# Fitting an antibody to a DUF7574 domain-containing protein

One tyrosine stands out on this DUF7574 domain-containing protein: it follows a run of glycines, and both chains of our starting antibody Fv close around it. Every structure and binding effect described here is computed, not measured.

Target: MALVTKFNYETMTNEAVPGTEDFIAVHDFYGGGYDWSSFHAYYSPSARRFFWYTDSGCSCYGPMESVDSIGDFEVGSREDLIRAWNAWAVVTRDYDVTLDEKISGALEIRRFKEAA

Starting antibody: VH: DVQLQESGPSLVKPSQTLSLTCSVTGDSITSGFWSWIRKFPGNRLEYMGFVLTKGKAVYNPSLKSRISITRDTSKNQYYLDLNSVTTEDTATYYCANHNGEYWGQGTLVTVSA VL: DIVLTQSPATLSVTPGNSVSLSCRASQSVDTYLHWYQQKSHESPRLLIKYANQLQSGIPSRFSGSGSGTDFTLSINSVETEDFGMYFCQQPMRKNITFGGGTKLEIK

Computed backbone of the complex, before any changes:
């Protein structure tokens, strides 16, 4: 089952976003309550690169519903992803991402095993 | 119009898993966030957790070792599993959309030996 | 956790009079404060979103005010169908919490 999908209104089905079919979840963070901020990070074994996407919203839609293509993602190394996570957590409201959650997220990314 | 209906057992023994179903009509569960809330004797409400549009759940930290919220999009249903229950889990359980506009009618679950 | 303290615990009122119900947060919730009504044997019903936004279908005699830590639900000219429990809720953080409730009863 693909982790990154988009609804196709012509077929009325959810389809994998092209190029993301091999994505493995690295870090998937939800902050806030009804109004929310999110950070989504993946690893592609075929590309040997990390991909990530940030989002925010309210009751209008859920995380990643605006993703149309792999080009909507940032891409880089593990260290690029850690820097991106840390930077994102700093600019996000304090009650969406706590200091403990910021530290924990960076550790989760650092400990991810690229074995495939 | 959106309607939610809880179903499941009304009596569960201590140490067992409490399992409930919420059936949703009038909207797709893939287009919103869906929650479980319970009301204890004495009128205390507790927000247990909710499931996002793509199936990830967000849980109340006090429950995170015992709770699972899952869904079956083909049946338009989502589920609560609460493990290792005690008599302190006796409550009326509600399903609701996450922003509280639509609620099920509630189902009383008693945990008793 | 953000604790919401509601007062009074019970409020007795003669229909036709106006009342105010208080909710105080242990830390600022900005305007992220919702109000619910729950009558006996019914599910909670959303009245007010974001401190002061009246939910569609709720009578205009209900109103909300406040921000930060101090919030008020007001009912102008209480009607007999208004008796029951009232809860505040903060959905600002993912550990969403409710107040302990105020029972509105006939005097």
């Amino acid at each position: 089952m693909a982790l990154v999908t988009k609804f196709n209104y012509e077929t009325m089905t959810n389809e994998a976003v092209p190029g993301t079919e091999d994505f493995i979840a690295v870090h998937d963070f939800y902050g806030g309550g009804y109004d929310w901020s999110s950070f989504h990070a993946y690893y592609s074994p075929s590309a040997r690169r990390f991909f990530w996407y940030t989002d925010s919203g309210c009751s209008c839609y859920g995380p990643m519903e605006s993703v149309d293509s792999i080009g909507d993602f940032e891409v880089g190394s593990r260290e690029d992803l850690i820097r991106a996570w840390n930077a994102w957590a700093v600019v996000t409201r304090d009650y969406d991402v706590t200091l403990d959650e910021k530290i924990s997220g960076a550790l989760e990314i650092r400990r991810f095993k690229e074995a495939a | 119009d959106v309607q939610l209906q809880e179903s499941g057992p009304s009596l569960v023994k201590p140490s067992q898993t409490l399992s409930l179903t919420c059936s949703v009509t009038g909207d797709s569960i893939t287009s919103g966030f869906w929650s479980w809330i319970r009301k204890f004797p004495g009128n205390r409400l507790e927000y247990m957790g909710f499931v996002l549009t793509k199936g990830k759940a967000v849980y109340n930290p006090s429950l995170k070792s015992r709770i699972s919220i899952t869904r079956d999009t083909s049946k338009n249903q989502y589920y609560l599993d609460l493990n290792s229950v005690t008599t302190e889990d006796t409550a009326t359980y509600y399903c609701a959309n996450h922003n509280g506009e639509y609620w099920g009618q509630g189902t009383l679950v008693t945990v008793s030996a | 956790d953000i604790v919401l303290t509601q007062s009074p615990a019970t409020l007795s009122v003669t229909p036709g009079n106006s009342v105010s119900l208080s909710c105080r947060a242990s830390q600022s919730v900005d305007t992220y404060l919702h109000w619910y009504q729950q009558k006996s044997h019914e599910s909670p019903r959303l009245l007010i979103k974001y401190a002061n936004q009246l939910q569609s279908g709720i009578p205009s005699r209900f109103s909300g005010s406040g921000s930060g830590t101090d919030f008020t639900l007001s009912i102008n000219s209480v009607e007999t169908e208004d008796f029951g429990m009232y809860f505040c809720q903060q959905p600002m953080r993912k550990n969403i919490t409710f107040g302990g409730g105020t029972k509105l009863e006939i005097k």

Numbering is sequential along each chain. That tyrosine, target Y34, is flanked by target Y30, mainly against the heavy chain, and target Y95, against the light chain. Each candidate mutates the baseline, the best design so far.

## 1. Light-chain M92->N and K94->R

Light-chain M92 touches target G33 and Y95, while K94 bonds to the target's Y30 and G32 backbone and salt-bridges its E101. What would you anticipate from mutating both?

Result: A large predicted decline. No reliable pose emerges to explain it.

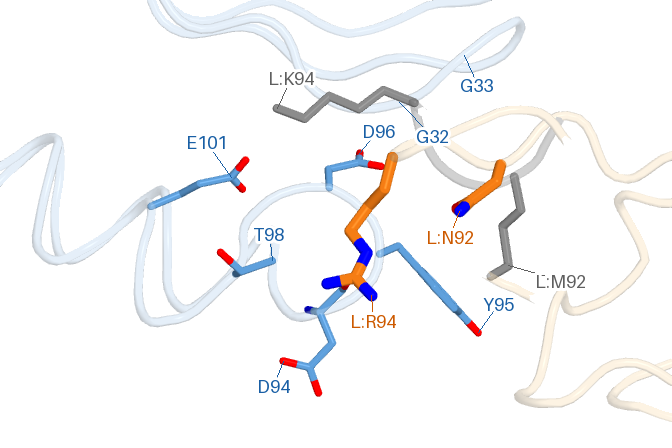
Light-chain M92->N and K94->R near target Y95 and E101, with old side chains gray, new ones orange and target residues blue. Throughout, dashed lines are the polar contacts of just the one model drawn; the text goes by what most predictions agree on, which may be fewer bonds.

## 2. Light-chain Y50->F and R93->Y

Light-chain Y50 hydrogen-bonds to target D35, and light-chain R93 rests against target Y95. Would binding stay the same with these mutations?

Result: No, it is predicted to decrease. The pose is uncertain, though losing the hydroxyl that reaches target D35 may contribute.

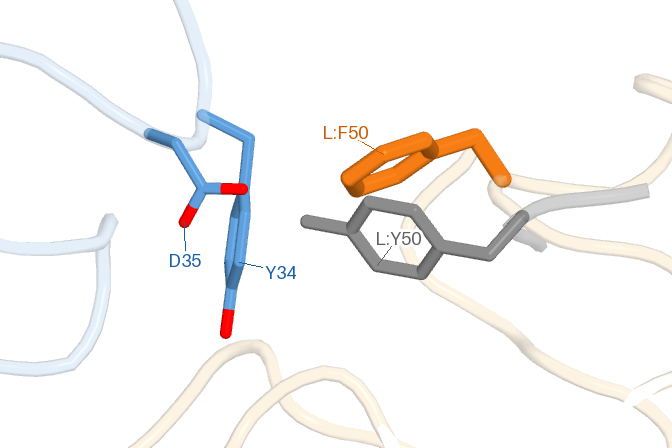
Light-chain Y50->F beside target Y34 and D35.

## 3. Light-chain R93->K and K94->R

These residues contact target Y95 and E101 respectively, and both mutations preserve positive charge. Does this candidate bind more tightly?

Result: No, less tightly in the prediction. Its placement is unclear, but charge alone seems insufficient here.

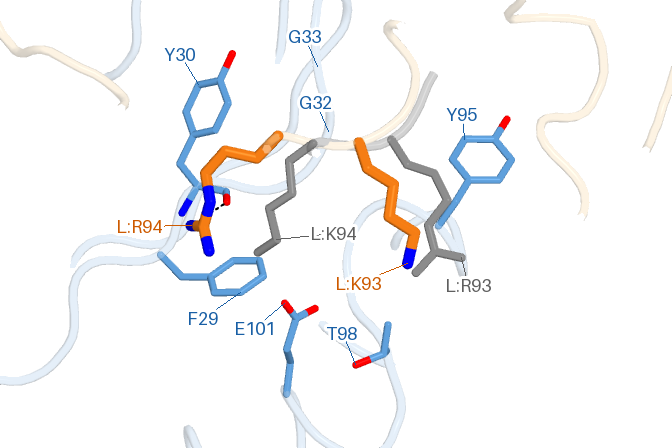
Light-chain R93->K and K94->R near target Y30, Y95 and E101.

## 4. Light-chain Q89->Y and P91->I

Both residues hydrogen-bond to target Y34, P91 through its backbone. What would you expect from larger replacements?

Result: A steep predicted decline. Crowding around target Y34 is plausible, though no dependable pose confirms it.

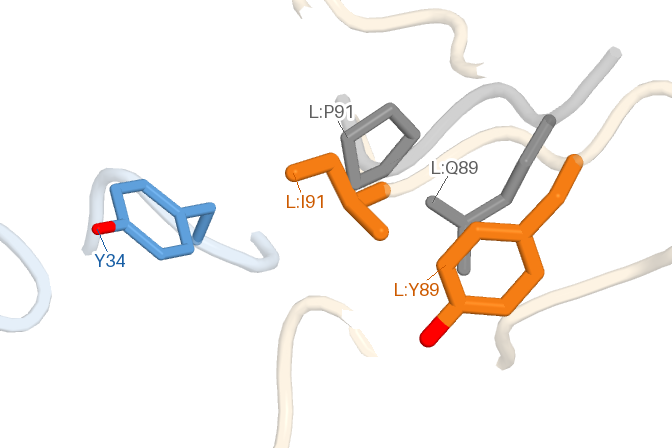
Light-chain Q89->Y and P91->I around target Y34.

## 5. Light-chain M92->N

Light-chain M92 lies against target Y95 and shares a backbone hydrogen bond with target G33. If this were the only mutation, would binding hold steady?

Result: No, modelled binding decreases, without a settled pose. The drop is smaller than candidate 1's, suggesting K94->R adds a cost there.

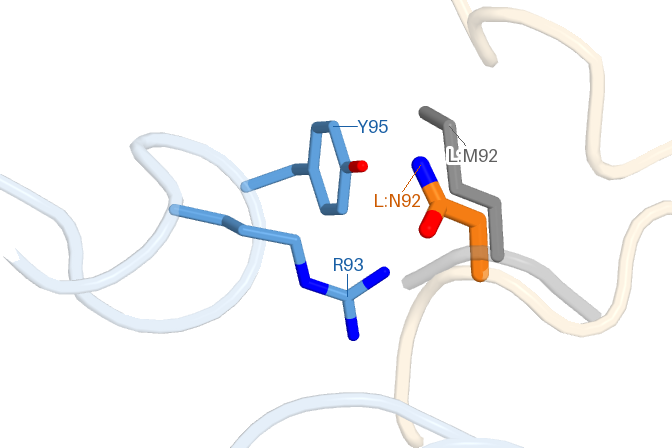
Light-chain M92->N near target R93 and Y95.

## 6. Light-chain M92->N and R93->A

Both original side chains lean on target Y95. Does pairing asparagine with a small neighbor tighten binding?

Result: Yes, predicted binding tightens, and this becomes the baseline. The pose shifts: light-chain N92 hydrogen-bonds with target Y95, while A93 meets target Y30 and bonds backbone to backbone with target G32. Heavy-chain F33 also gains target S59. Since M92->N alone loses ground, alanine probably lets the loop settle where asparagine becomes useful.

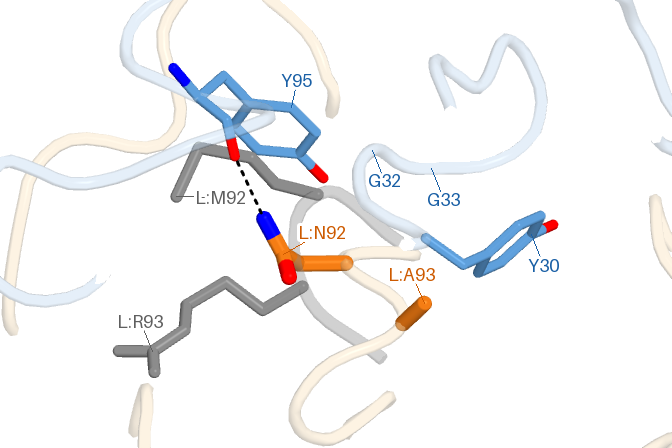
Light-chain M92->N and R93->A near target Y30, G32 and Y95, with the old binder overlaid on the new pose.

## 7. Heavy-chain F50->Y

Heavy-chain F50 sits against target Y30. What would you anticipate from adding a hydroxyl?

Result: A predicted improvement, which is carried forward. Heavy-chain Y50 hydrogen-bonds to target Y30, and heavy-chain N99 now reaches target S59. Tyrosine probably helps by offering a polar partner while keeping the ring.

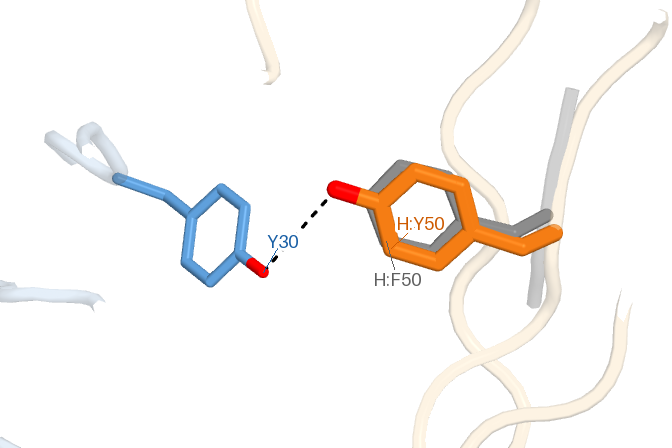
Heavy-chain F50->Y beside target Y30.

## 8. Heavy-chain E101->D and light-chain K94->R

Heavy-chain E101 has no lasting target contact. Light-chain K94 now bonds to the target's D96 backbone and pairs with target E101. Would these conservative mutations leave binding unchanged?

Result: No, computed binding falls sharply. With no trustworthy pose, the cause stays open.

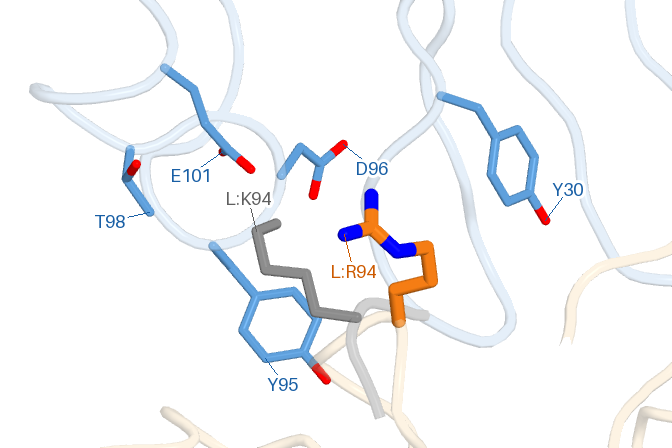
Light-chain K94->R, overlaid on the earlier pose, near target D96 and E101.

## 9. Light-chain N92->V

Light-chain N92 hydrogen-bonds to target Y95 through both side chain and backbone. Does the valine candidate bind more tightly?

Result: No, it is predicted to bind less tightly. Valine still touches target Y95, but its backbone bonds to target G33 and R93 instead, and heavy-chain T53 and K54 lose contacts. In this loop arrangement, asparagine's amide appears to matter.

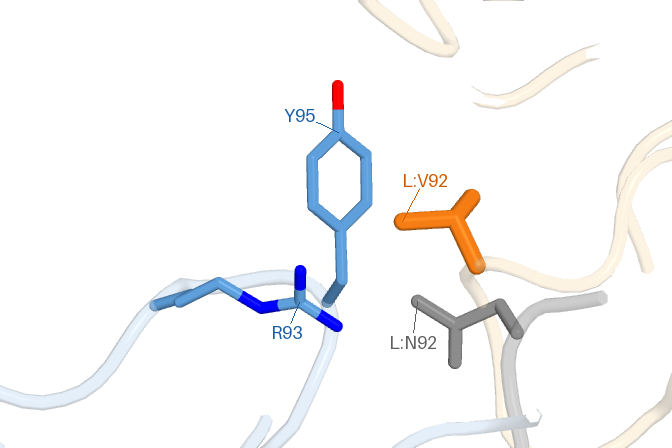
Light-chain N92->V near target R93 and Y95, with the old binder overlaid on the new pose.

## 10. Light-chain Y32->D and K94->R

Light-chain Y32 hydrogen-bonds to target R93 and touches target Y95, while K94 holds target D96 and E101. What outcome would you expect?

Result: A predicted improvement, and both mutations join the baseline. Light-chain D32 salt-bridges target R93. Light-chain R94 keeps lysine's partners and adds the target's Y95 backbone, while light-chain I2 and V29 close against that tyrosine. Some heavy-chain contacts are lost. Charge pairing plausibly helps, but neither mutation is isolated, and the earlier losses with K94->R suggest its value depends on context.

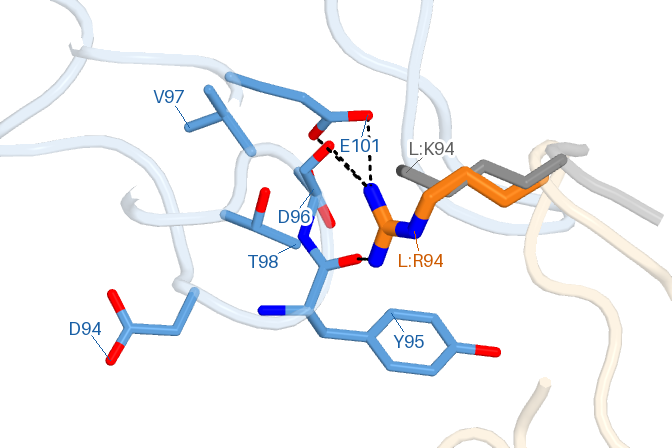
Light-chain K94->R near target Y95, D96 and E101.

## 11. Light-chain D32->Y and P91->M

Light-chain D32 pairs with target R93, and P91 nestles against target G33 and Y34. Would binding remain the same after both changes?

Result: No, predicted binding drops steeply, leaving no clear pose. The salt bridge cannot survive, and methionine may fit poorly in proline's place.

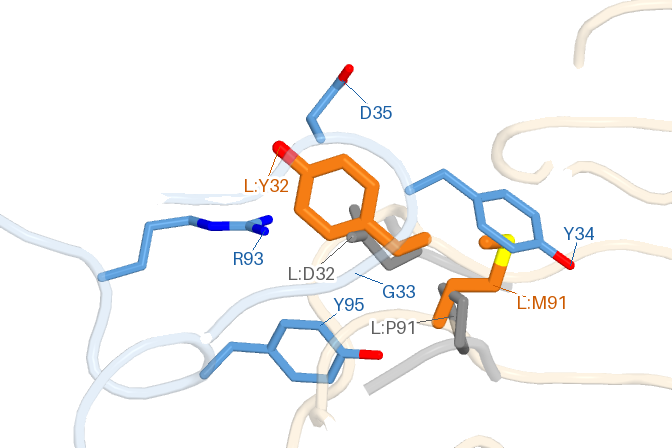
Light-chain D32->Y and P91->M, overlaid on the earlier pose, near target Y34 and R93.

## 12. Heavy-chain Y50->M and H98->Y

Heavy-chain Y50 hydrogen-bonds to target Y30, and H98 to target Y34 and S59. Does this pair of mutations tighten the grip?

Result: No, modelled binding is far weaker. The geometry is unresolved, but methionine lacks the hydroxyl, and tyrosine may overfill histidine's space.

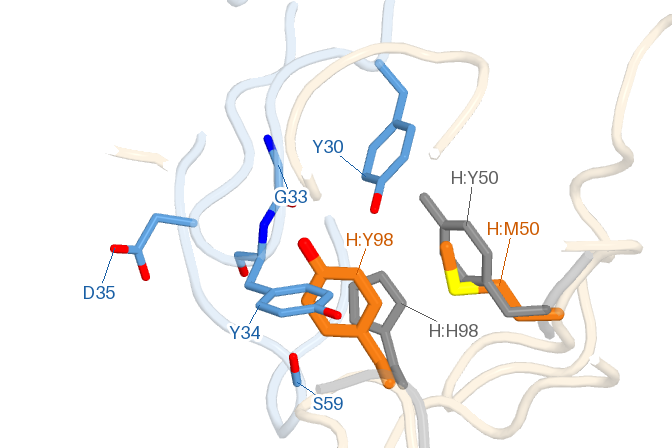
Heavy-chain Y50->M and H98->Y, overlaid on the earlier pose, near target Y30, Y34 and S59.

## 13. Heavy-chain L52->V

Heavy-chain L52 presses against target Y30 and P63. What would you anticipate from shortening it?

Result: A predicted decline. Valine only grazes target Y30 and no longer reaches P63, suggesting this hydrophobic patch needs leucine's length.

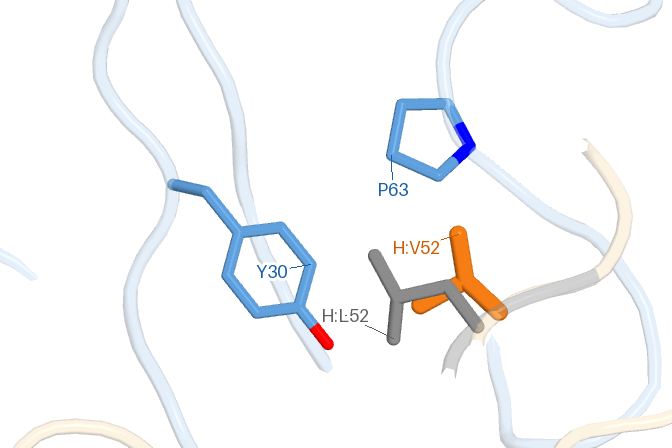
Heavy-chain L52->V beside target Y30 and P63.

## 14. Heavy-chain N99->K and light-chain P91->H

Both residues touch target Y34, with N99 also meeting target S59 and P91 target G33. Would binding be unaffected?

Result: No, it is predicted to decrease greatly. No convincing pose forms, perhaps because larger side chains squeeze the space for target Y34.

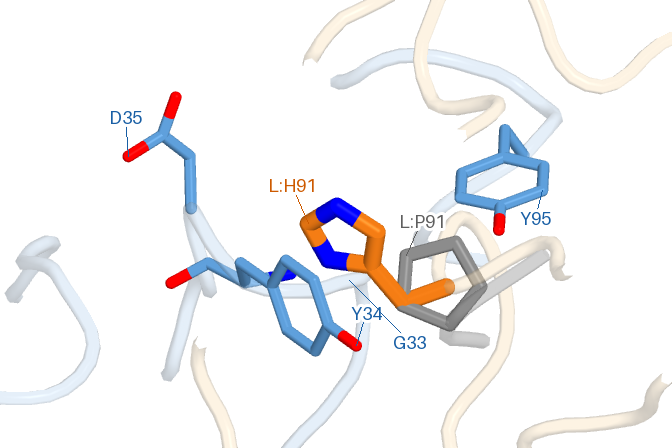
Light-chain P91->H, overlaid on the earlier pose, near target G33 and Y34.

## 15. Heavy-chain Y50->L and light-chain S28->R

Heavy-chain Y50 bonds to target Y30, while light-chain S28 just brushes target Y95. Does this candidate bind more tightly?

Result: No, far less tightly in the prediction, with an uncertain pose. Leucine cannot supply tyrosine's hydrogen bond, although arginine could also be responsible.

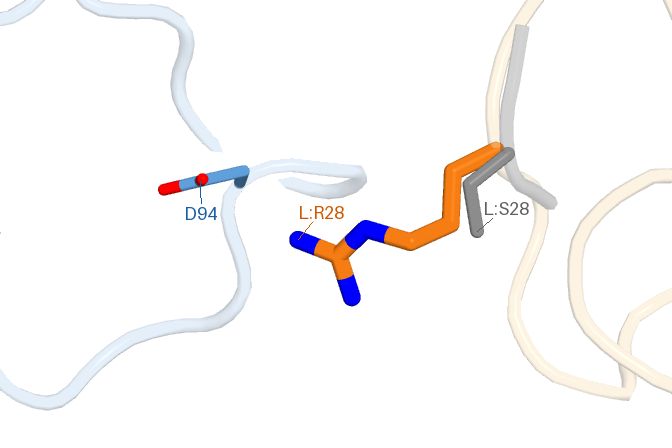
Light-chain S28->R, overlaid on the earlier pose, near target D94.

## 16. Light-chain N92->K and A93->R

Light-chain N92 holds target Y95, and A93 fits against target Y30 and G32. What would you expect from long, positive replacements?

Result: A large predicted decline. Their contacts cannot be assigned, but they may undo the close backbone fit gained in candidate 6.

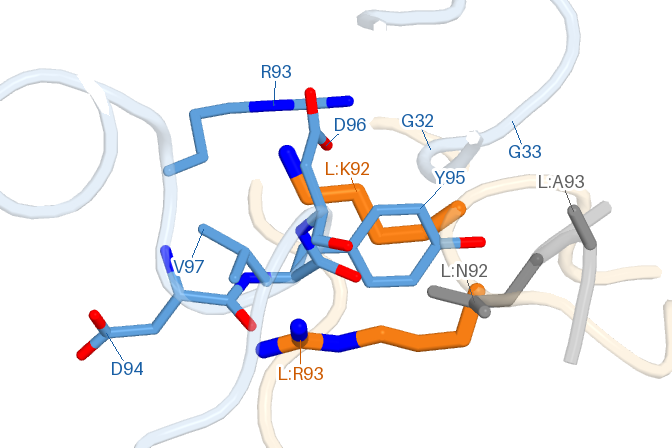
Light-chain N92->K and A93->R, overlaid on the earlier pose, near target G32 and Y95.

## 17. Light-chain V29->Y and P91->V

Light-chain V29 touches target Y95, and P91 touches target G33 and Y34. Would binding stay level with both replaced?

Result: No, computed binding decreases greatly. Both positions keep their partners, and V91 adds a backbone bond to target Y95, yet the heavy chain loses contacts with target S59 and G62. A local change may be disturbing the fit across the interface.

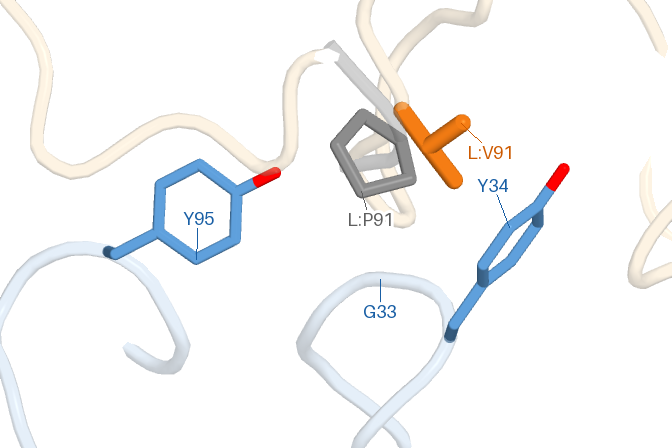
Light-chain P91->V near target G33, Y34 and Y95.

## What this target wants

Candidate 10 is the best design, predicted to bind far better than the start. It carries heavy-chain F50->Y and light-chain Y32->D, M92->N, R93->A and K94->R.

Final antibody: VH: DVQLQESGPSLVKPSQTLSLTCSVTGDSITSGFWSWIRKFPGNRLEYMGYVLTKGKAVYNPSLKSRISITRDTSKNQYYLDLNSVTTEDTATYYCANHNGEYWGQGTLVTVSA VL: DIVLTQSPATLSVTPGNSVSLSCRASQSVDTDLHWYQQKSHESPRLLIKYANQLQSGIPSRFSGSGSGTDFTLSINSVETEDFGMYFCQQPNARNITFGGGTKLEIK

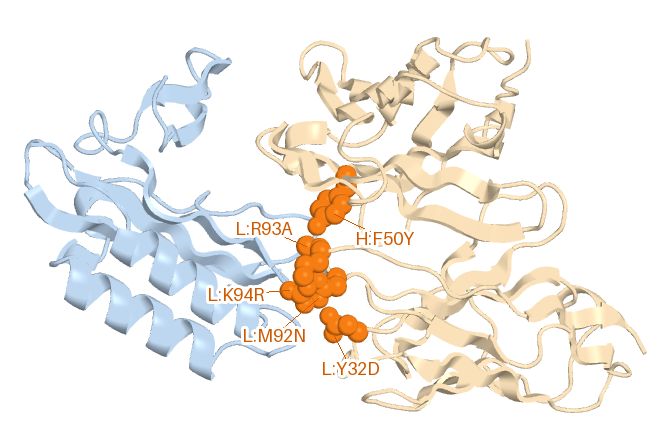
The final complex, with the target pale blue, the binder pale orange and mutated side chains as orange spheres.

The predictions favor keeping the pocket around target Y34: light-chain H34, Q89 and P91 with heavy-chain H98 and N99. At target Y30, they favor a hydrogen-bonding tyrosine at heavy-chain 50 and leucine's reach at 52. Along the light chain, they prefer an amide at 92 for target Y95, provided 93 is small, and, taken together, aspartate at 32 facing target R93 and arginine at 94 facing target E101.

They disfavor shortening heavy-chain L52, placing long, positive side chains at light-chain 92 and 93, and replacing light-chain P91. Every candidate lacking that proline has far weaker predicted binding, though each also carries another mutation.